Changing a minibinder against acetylglutamate kinase

The starting design is a 66-residue minibinder that lays a four-stranded sheet against the helices and loops of a bacterial acetylglutamate kinase. All structures and shifts in binding described here come from computation, not experiment.

Target sequence: MPTQAPLHAPDNDALEALAREALARIPEPFSTHLKDVVLIVEDFADEETLKLMGFEDPFELTGLYHGRPIGEKSSFDSGGLPDRIHLYRRPLLDEWCDTGVALDDLITHVVVHEVGHHFGLSDDDMHALEDAEHE

Starting design: DYEMEIRRAPLKNGLTAELIYVRKKNSARILVEIFRGDKAISALRFELSGESNFEKEFIEILEILQ

The two are predicted to dock like this:
Amino acid sequence: MPTQAPLHAPDNDALEALAREALARIPEPFSTHLKDVVLIVEDFADEETLKLMGFEDPFELTGLYHGRPIGEKSSFDSGGLPDRIHLYRRPLLDEWCDTGVALDDLITHVVVHEVGHHFGLSDDDMHALEDAEHE
Amino acid sequence: DYEMEIRRAPLKNGLTAELIYVRKKNSARILVEIFRGDKAISALRFELSGESNFEKEFIEILEILQ
């Protein structure tokens, strides 16, 4: 028995577009560090990533910010790989189907929390950023 | 400690289903995506308690989707 009625499924481009919109609304000082971030949409995180993050079930990880610590970004584009935000499509679809939240709200939540964790923000600060996304 | 299986099956009207079955000790879930060609058009989720068998659940879900 399905958890809820079928939903119109997003493709990778739709997920990426929603994530870019969420990133664009993140304010200074974080936006300076986010201008070159690459968005990567994948079906699942690989097993190595899951182990490093402390997850066993691939459905438990919906997104991940990967990049150099903020202190190391003070040198102006000295080279190396750009920061990346991974969106894991199948876990995102699963949570979307399970909770019934609007897809843009789900993607915003994931993006803000991954960025917030990267910059060491508190839960309260991340909630404030997420609220600002909705104006 | 999970088992995962993914299976595709044709549906009526030129659609295709892809079922992702994940089983843990006392529960299972199936995420279903429905495609027209390569384009995903809908998704739905089944949650199962107790013992489950993917072959049985696969058949039952396909009957619902027809």

In the middle of the sheet, binder Ile20, Val22 and Leu31 gather around target Phe59. Binder Glu18 and Glu33 pair with target Arg90, while binder Lys24, Arg29 and Arg45 meet target aspartates. The fourth strand makes backbone hydrogen bonds to the target's N-terminal loop. Each mutant is made from the best design so far, called the template.

If you make L31A, A40S and F46M in this binder, predicted binding goes down sharply. No reliable pose emerges. Binder Leu31 rests on target Phe59, Arg90 and Leu93, whereas the other two positions only graze the target. Alanine probably leaves a central hollow, although the changes cannot be separated.

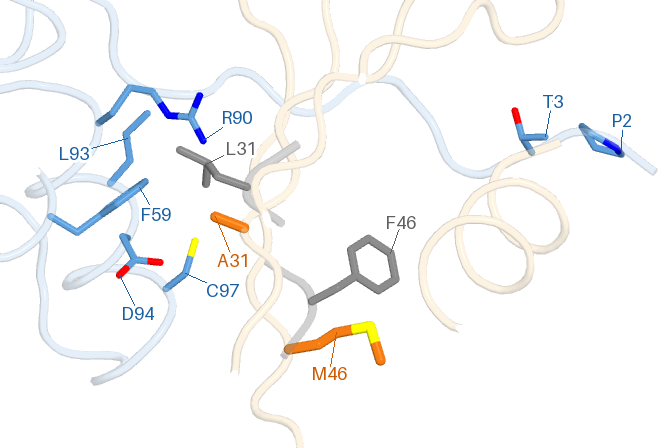
L31A and F46M near target Pro2, Phe59, Arg90 and Leu93, with old side chains gray, new ones orange and target residues blue. Throughout, dashed lines are the polar contacts of just the one model drawn; some don't hold up in repeat predictions, and the text doesn't count them.

The model suggests that K24R leaves affinity higher than before. On the second strand, arginine still lies against target Asp57 but lacks lysine's salt bridge. Elsewhere, binder Arg45 gains a hydrogen bond to the backbone of target Asp94, so the benefit may be indirect. This mutant becomes the template.

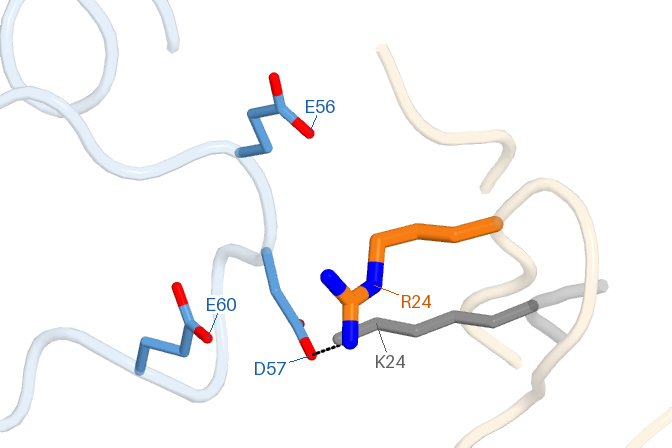
K24R beside target Glu56, Asp57 and Glu60.

Binding after E18Q, L31Y and R45V is predicted to be much weaker. The binder cannot be placed with confidence. Glutamine removes the charge facing target Arg90, valine cannot form salt bridges with target Asp94 and Asp98, and tyrosine brings a hydroxyl into the central patch. Any of these could contribute.

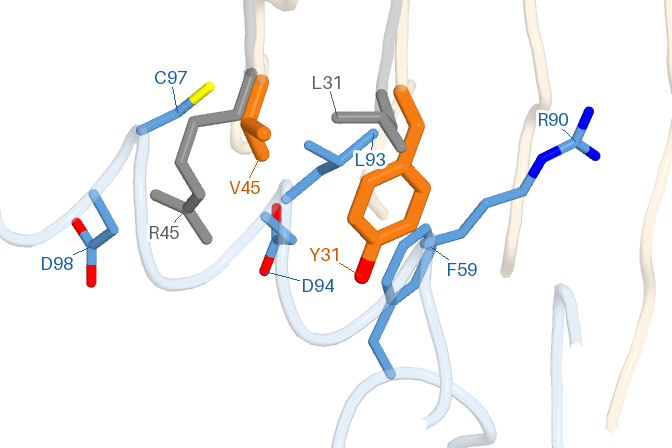
R45V and L31Y laid onto the earlier pose, near target Phe59, Arg90, Asp94 and Asp98.

As a result of E33K, computed affinity is lost. Binder Glu33, on the third strand, pairs with target Arg89 and Arg90. Lysine instead sits by target Met53 and Phe55 in a different pose, plausibly because the arginines repel it.

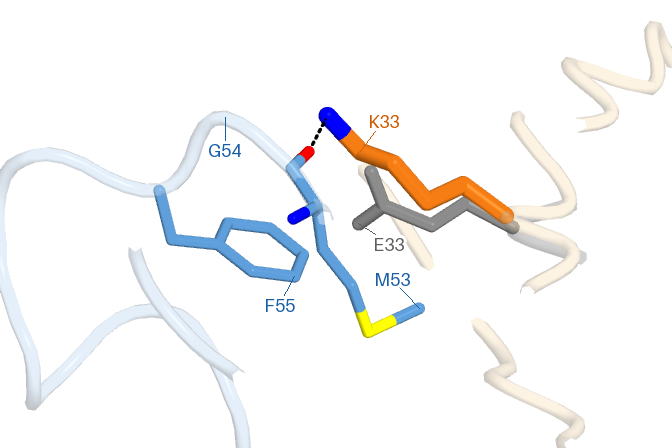
E33K near target Met53, Gly54 and Phe55, with the old binder laid onto the new pose.

If you make Y2L, K12P and L31F, predicted binding stays about level, and the template stands. Binder Phe31 keeps leucine's partners and adds target Asp94, suggesting that there is room for a nonpolar ring. Binder Leu2 touches target Asp57 instead of Pro58, and position 12 has no lasting contact either way.

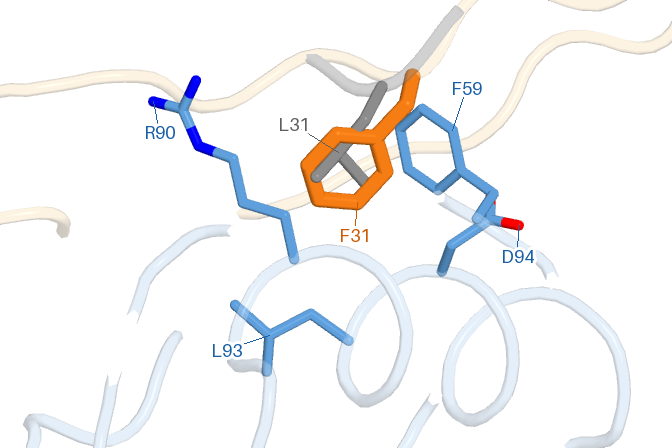
L31F among target Phe59, Arg90, Leu93 and Asp94.

The model suggests that A43V raises affinity. On the fourth strand, alanine only brushes target Ala9 and Cys97. Valine nestles among target Leu7, Leu93, Trp96 and Cys97, with a backbone hydrogen bond to Leu7. Its branched side chain suits a strand and probably fills this hydrophobic pocket better. The change joins K24R in the template.

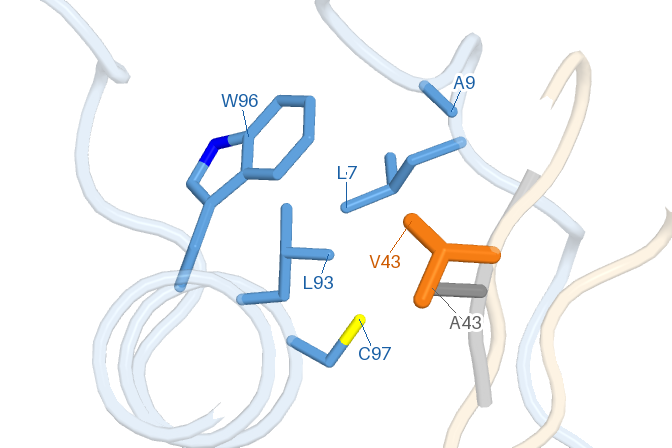
A43V among target Leu7, Ala9, Leu93, Trp96 and Cys97.

Binding after I41N is expected to be far weaker. Binder Ile41 hydrogen-bonds to target His8 and Ala9, and the mutant has no dependable pose. Those bonds involve backbone, so they do not readily explain the loss. Asparagine may be poorer at holding the strand in shape.

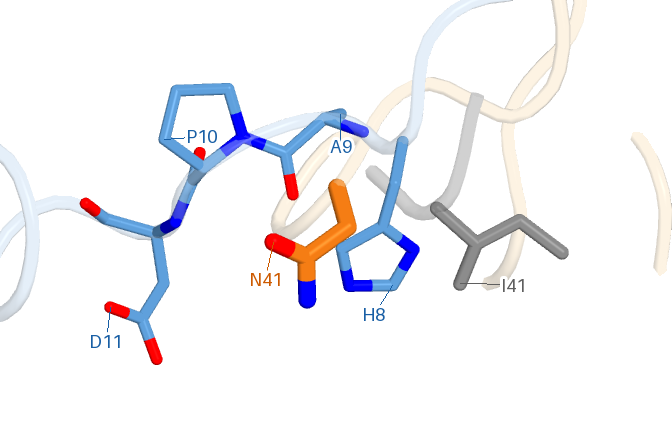
I41N laid onto the earlier pose, beside target His8, Ala9 and Pro10.

As a result of F35Y, V43A and L44E, much of the predicted affinity is lost. Binder Tyr35 gains a hydrogen bond to target Arg89, but Ala43 largely vacates the pocket and Glu44 gives up leucine's packing against target Pro6. A loosened fourth strand is the likely cause.

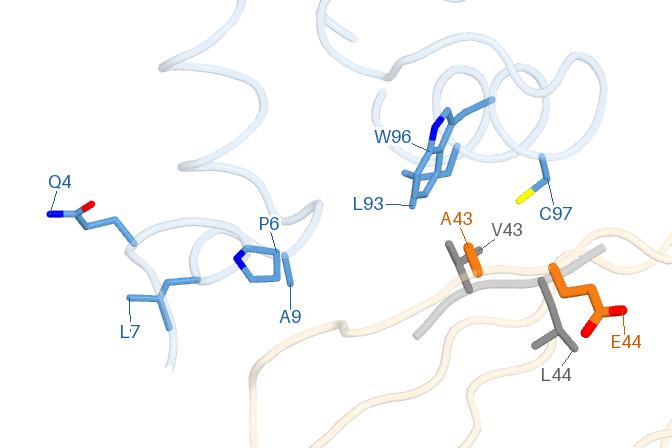
V43A and L44E near target Pro6, Leu7, Trp96 and Cys97.

If you make S52A, modelled binding stays put. Neither residue in this binder loop holds a contact with the target, and the template keeps serine.

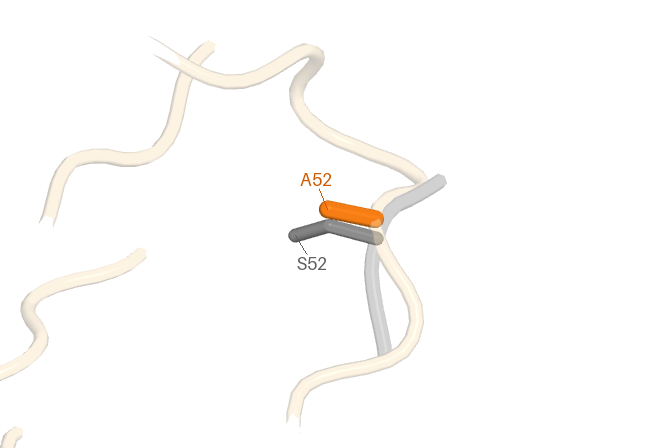
S52A, with no target residue close enough to draw.

The model suggests that S42M leaves affinity about where it was. Methionine lies along target Pro6, Leu7 and His8, on a loop that serine only skims, but binder Ile41 loses its hydrogen bond to target His8. The effects may cancel, and the change is not kept.

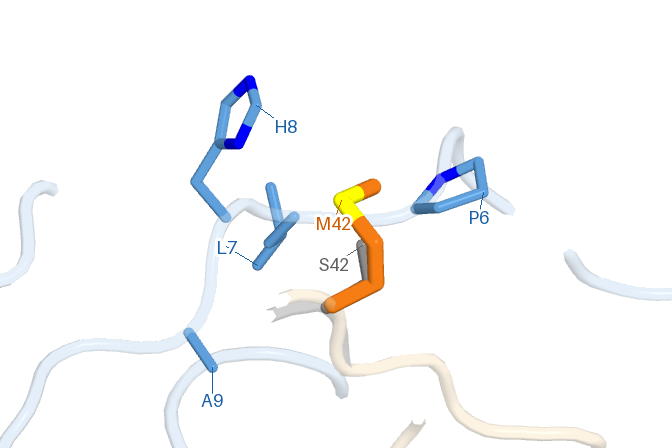
S42M beside target Pro6, Leu7, His8 and Ala9.

Binding after Y2L alone is predicted to be much the same. Tyrosine, on the first strand, spans target Glu56, Asp57 and Pro58, while leucine reaches only Asp57. The extra contacts seem to matter little, though tyrosine stays in the template.

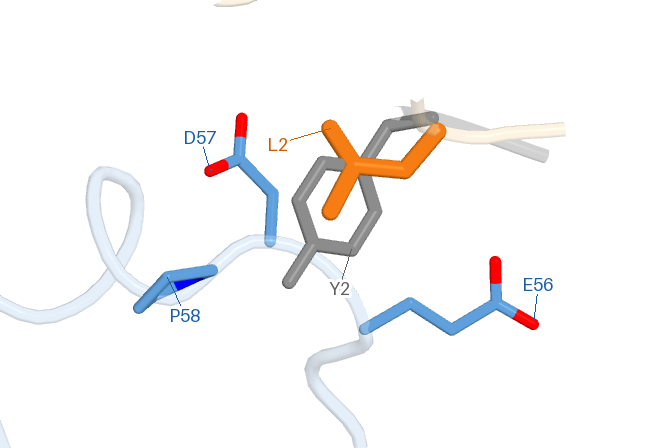
Y2L beside target Glu56, Asp57 and Pro58.

As a result of E18I, L31I and L44P, computed affinity falls steeply. No convincing pose remains. Binder Ile18 cannot form a salt bridge with target Arg90, and Ile31 reshapes the central packing. Proline lacks a backbone amide hydrogen and may distort the fourth strand beside target Pro6. Their shares of the loss are unknown.

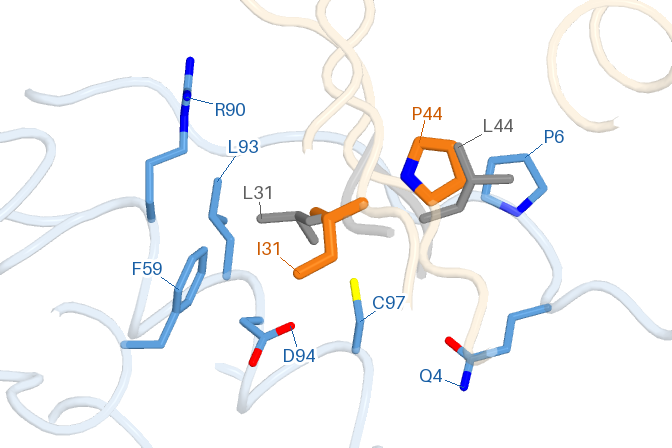
L31I and L44P laid onto the earlier pose, near target Pro6, Phe59, Arg90 and Leu93.

If you make I20Y, predicted binding hardly moves. On the second strand, tyrosine keeps isoleucine's contacts with target Phe44, Phe59 and Arg90, and adds a hydrogen bond to Arg90. That bond may only replace one to water. The template is unchanged.

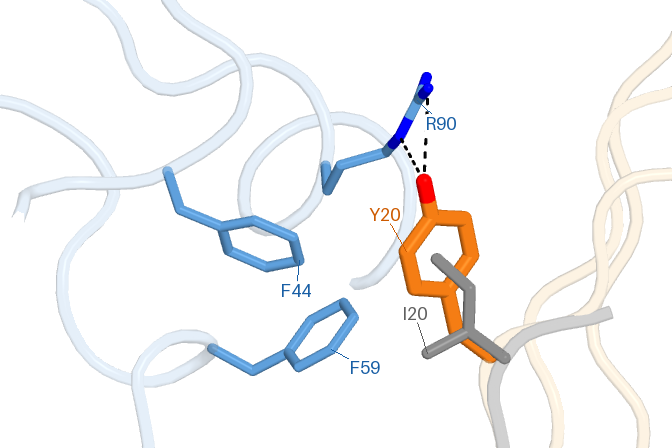
I20Y among target Phe44, Phe59 and Arg90.

The model suggests that S42A, V43A and L44E leave affinity far lower than before. Again the binder loses its pocket packing, its hold on target Pro6 and its hydrogen bonds to target Leu7 and His8. Both mutants containing V43A and L44E fare badly, which points to that pair without dividing the blame.

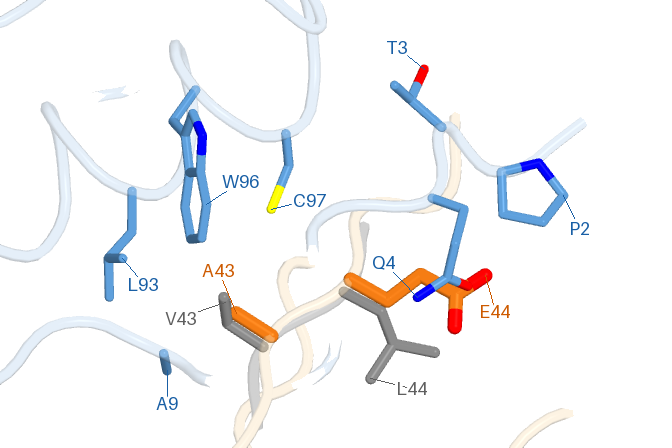
V43A and L44E near target Thr3, Ala9, Trp96 and Cys97.

Binding after I64Q is computed to be about the same. This position on the binder's helix has no stable target contact, and glutamine only grazes target Met1 and Pro2. The change is not carried forward.

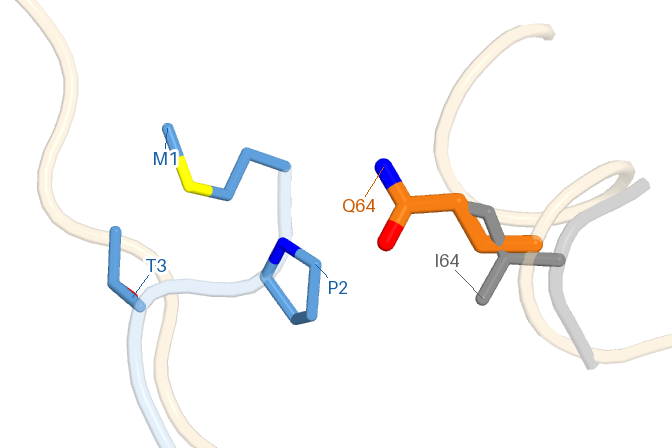
I64Q near target Met1, Pro2 and Thr3.

As a result of Y2F, E18D and F46Y, predicted affinity is gained. Binder Phe2 still touches target Asp57 and Pro58 but no longer Glu56. Binder Asp18 keeps the salt bridge to target Arg90, and binder Tyr46 stays against target Met1. Elsewhere, binder Met4 reaches target Phe59 and binder Val43 reaches target Ala9. The sheet may sit more snugly, though no single change can take the credit. All three enter the template.

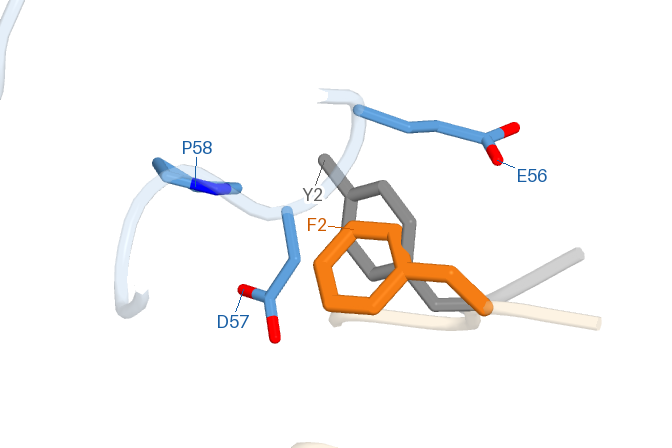
Y2F beside target Glu56, Asp57 and Pro58.

If you make D18L, R29E and E57R, binding is expected to drop a long way. The pose becomes uncertain. Leucine removes an acidic partner of target Arg90, and binder Glu29 puts a negative charge where arginine paired with target Asp94. These seem likelier causes than binder position 57, which originally only brushes target Met1.

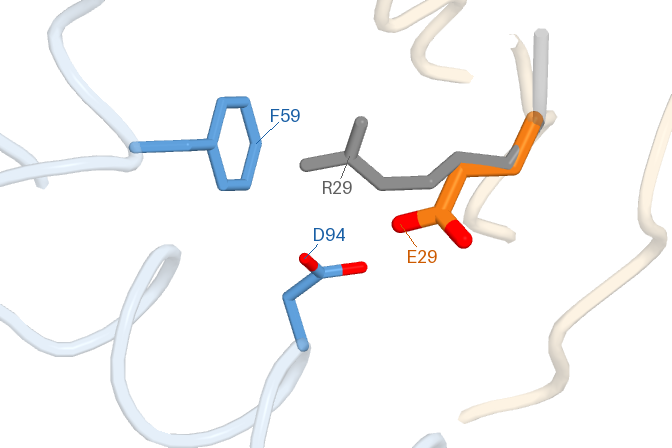
R29E laid onto the earlier pose, near target Phe59 and Asp94.

The best design carries Y2F, E18D, K24R, A43V and F46Y, and is predicted to bind far better than the start. Its interface is modelled with confidence, and binder Arg24 now forms salt bridges with target Asp57 and Glu60.

Final design: DFEMEIRRAPLKNGLTADLIYVRRKNSARILVEIFRGDKAISVLRYELSGESNFEKEFIEILEILQ

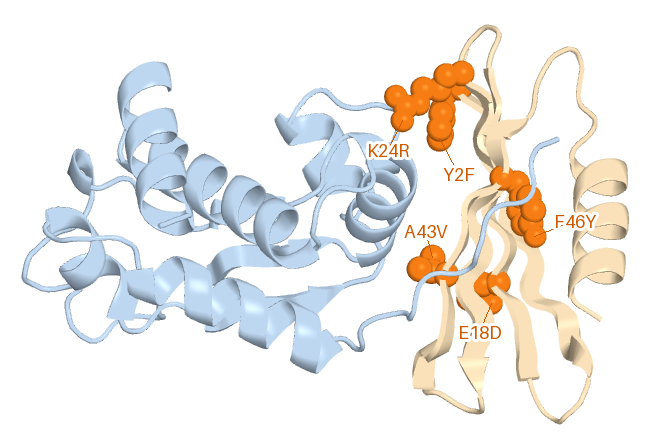
The final complex, with the target pale blue, the binder pale orange and side chains that differ from the start as orange spheres.

Against this target, the predictions favor a hydrophobic center, with binder positions 20, 22 and 31 covering target Phe59. Tyrosine is tolerated at 20, and phenylalanine appears acceptable at 31. Along the binder's fourth strand they favor isoleucine at 41, valine at 43 in the pocket by target Trp96, and leucine at 44 against target Pro6.

They also favor matched charges: acids at binder positions 18 and 33 facing target Arg90, and arginines at binder positions 24, 29 and 45 facing the target's acids. The clearest things to avoid are lysine at 33, asparagine at 41 and a return to alanine at 43. Combined changes also argue, less directly, against removing the charges at 18, 29 or 45, shrinking 31, or putting glutamate or proline at 44.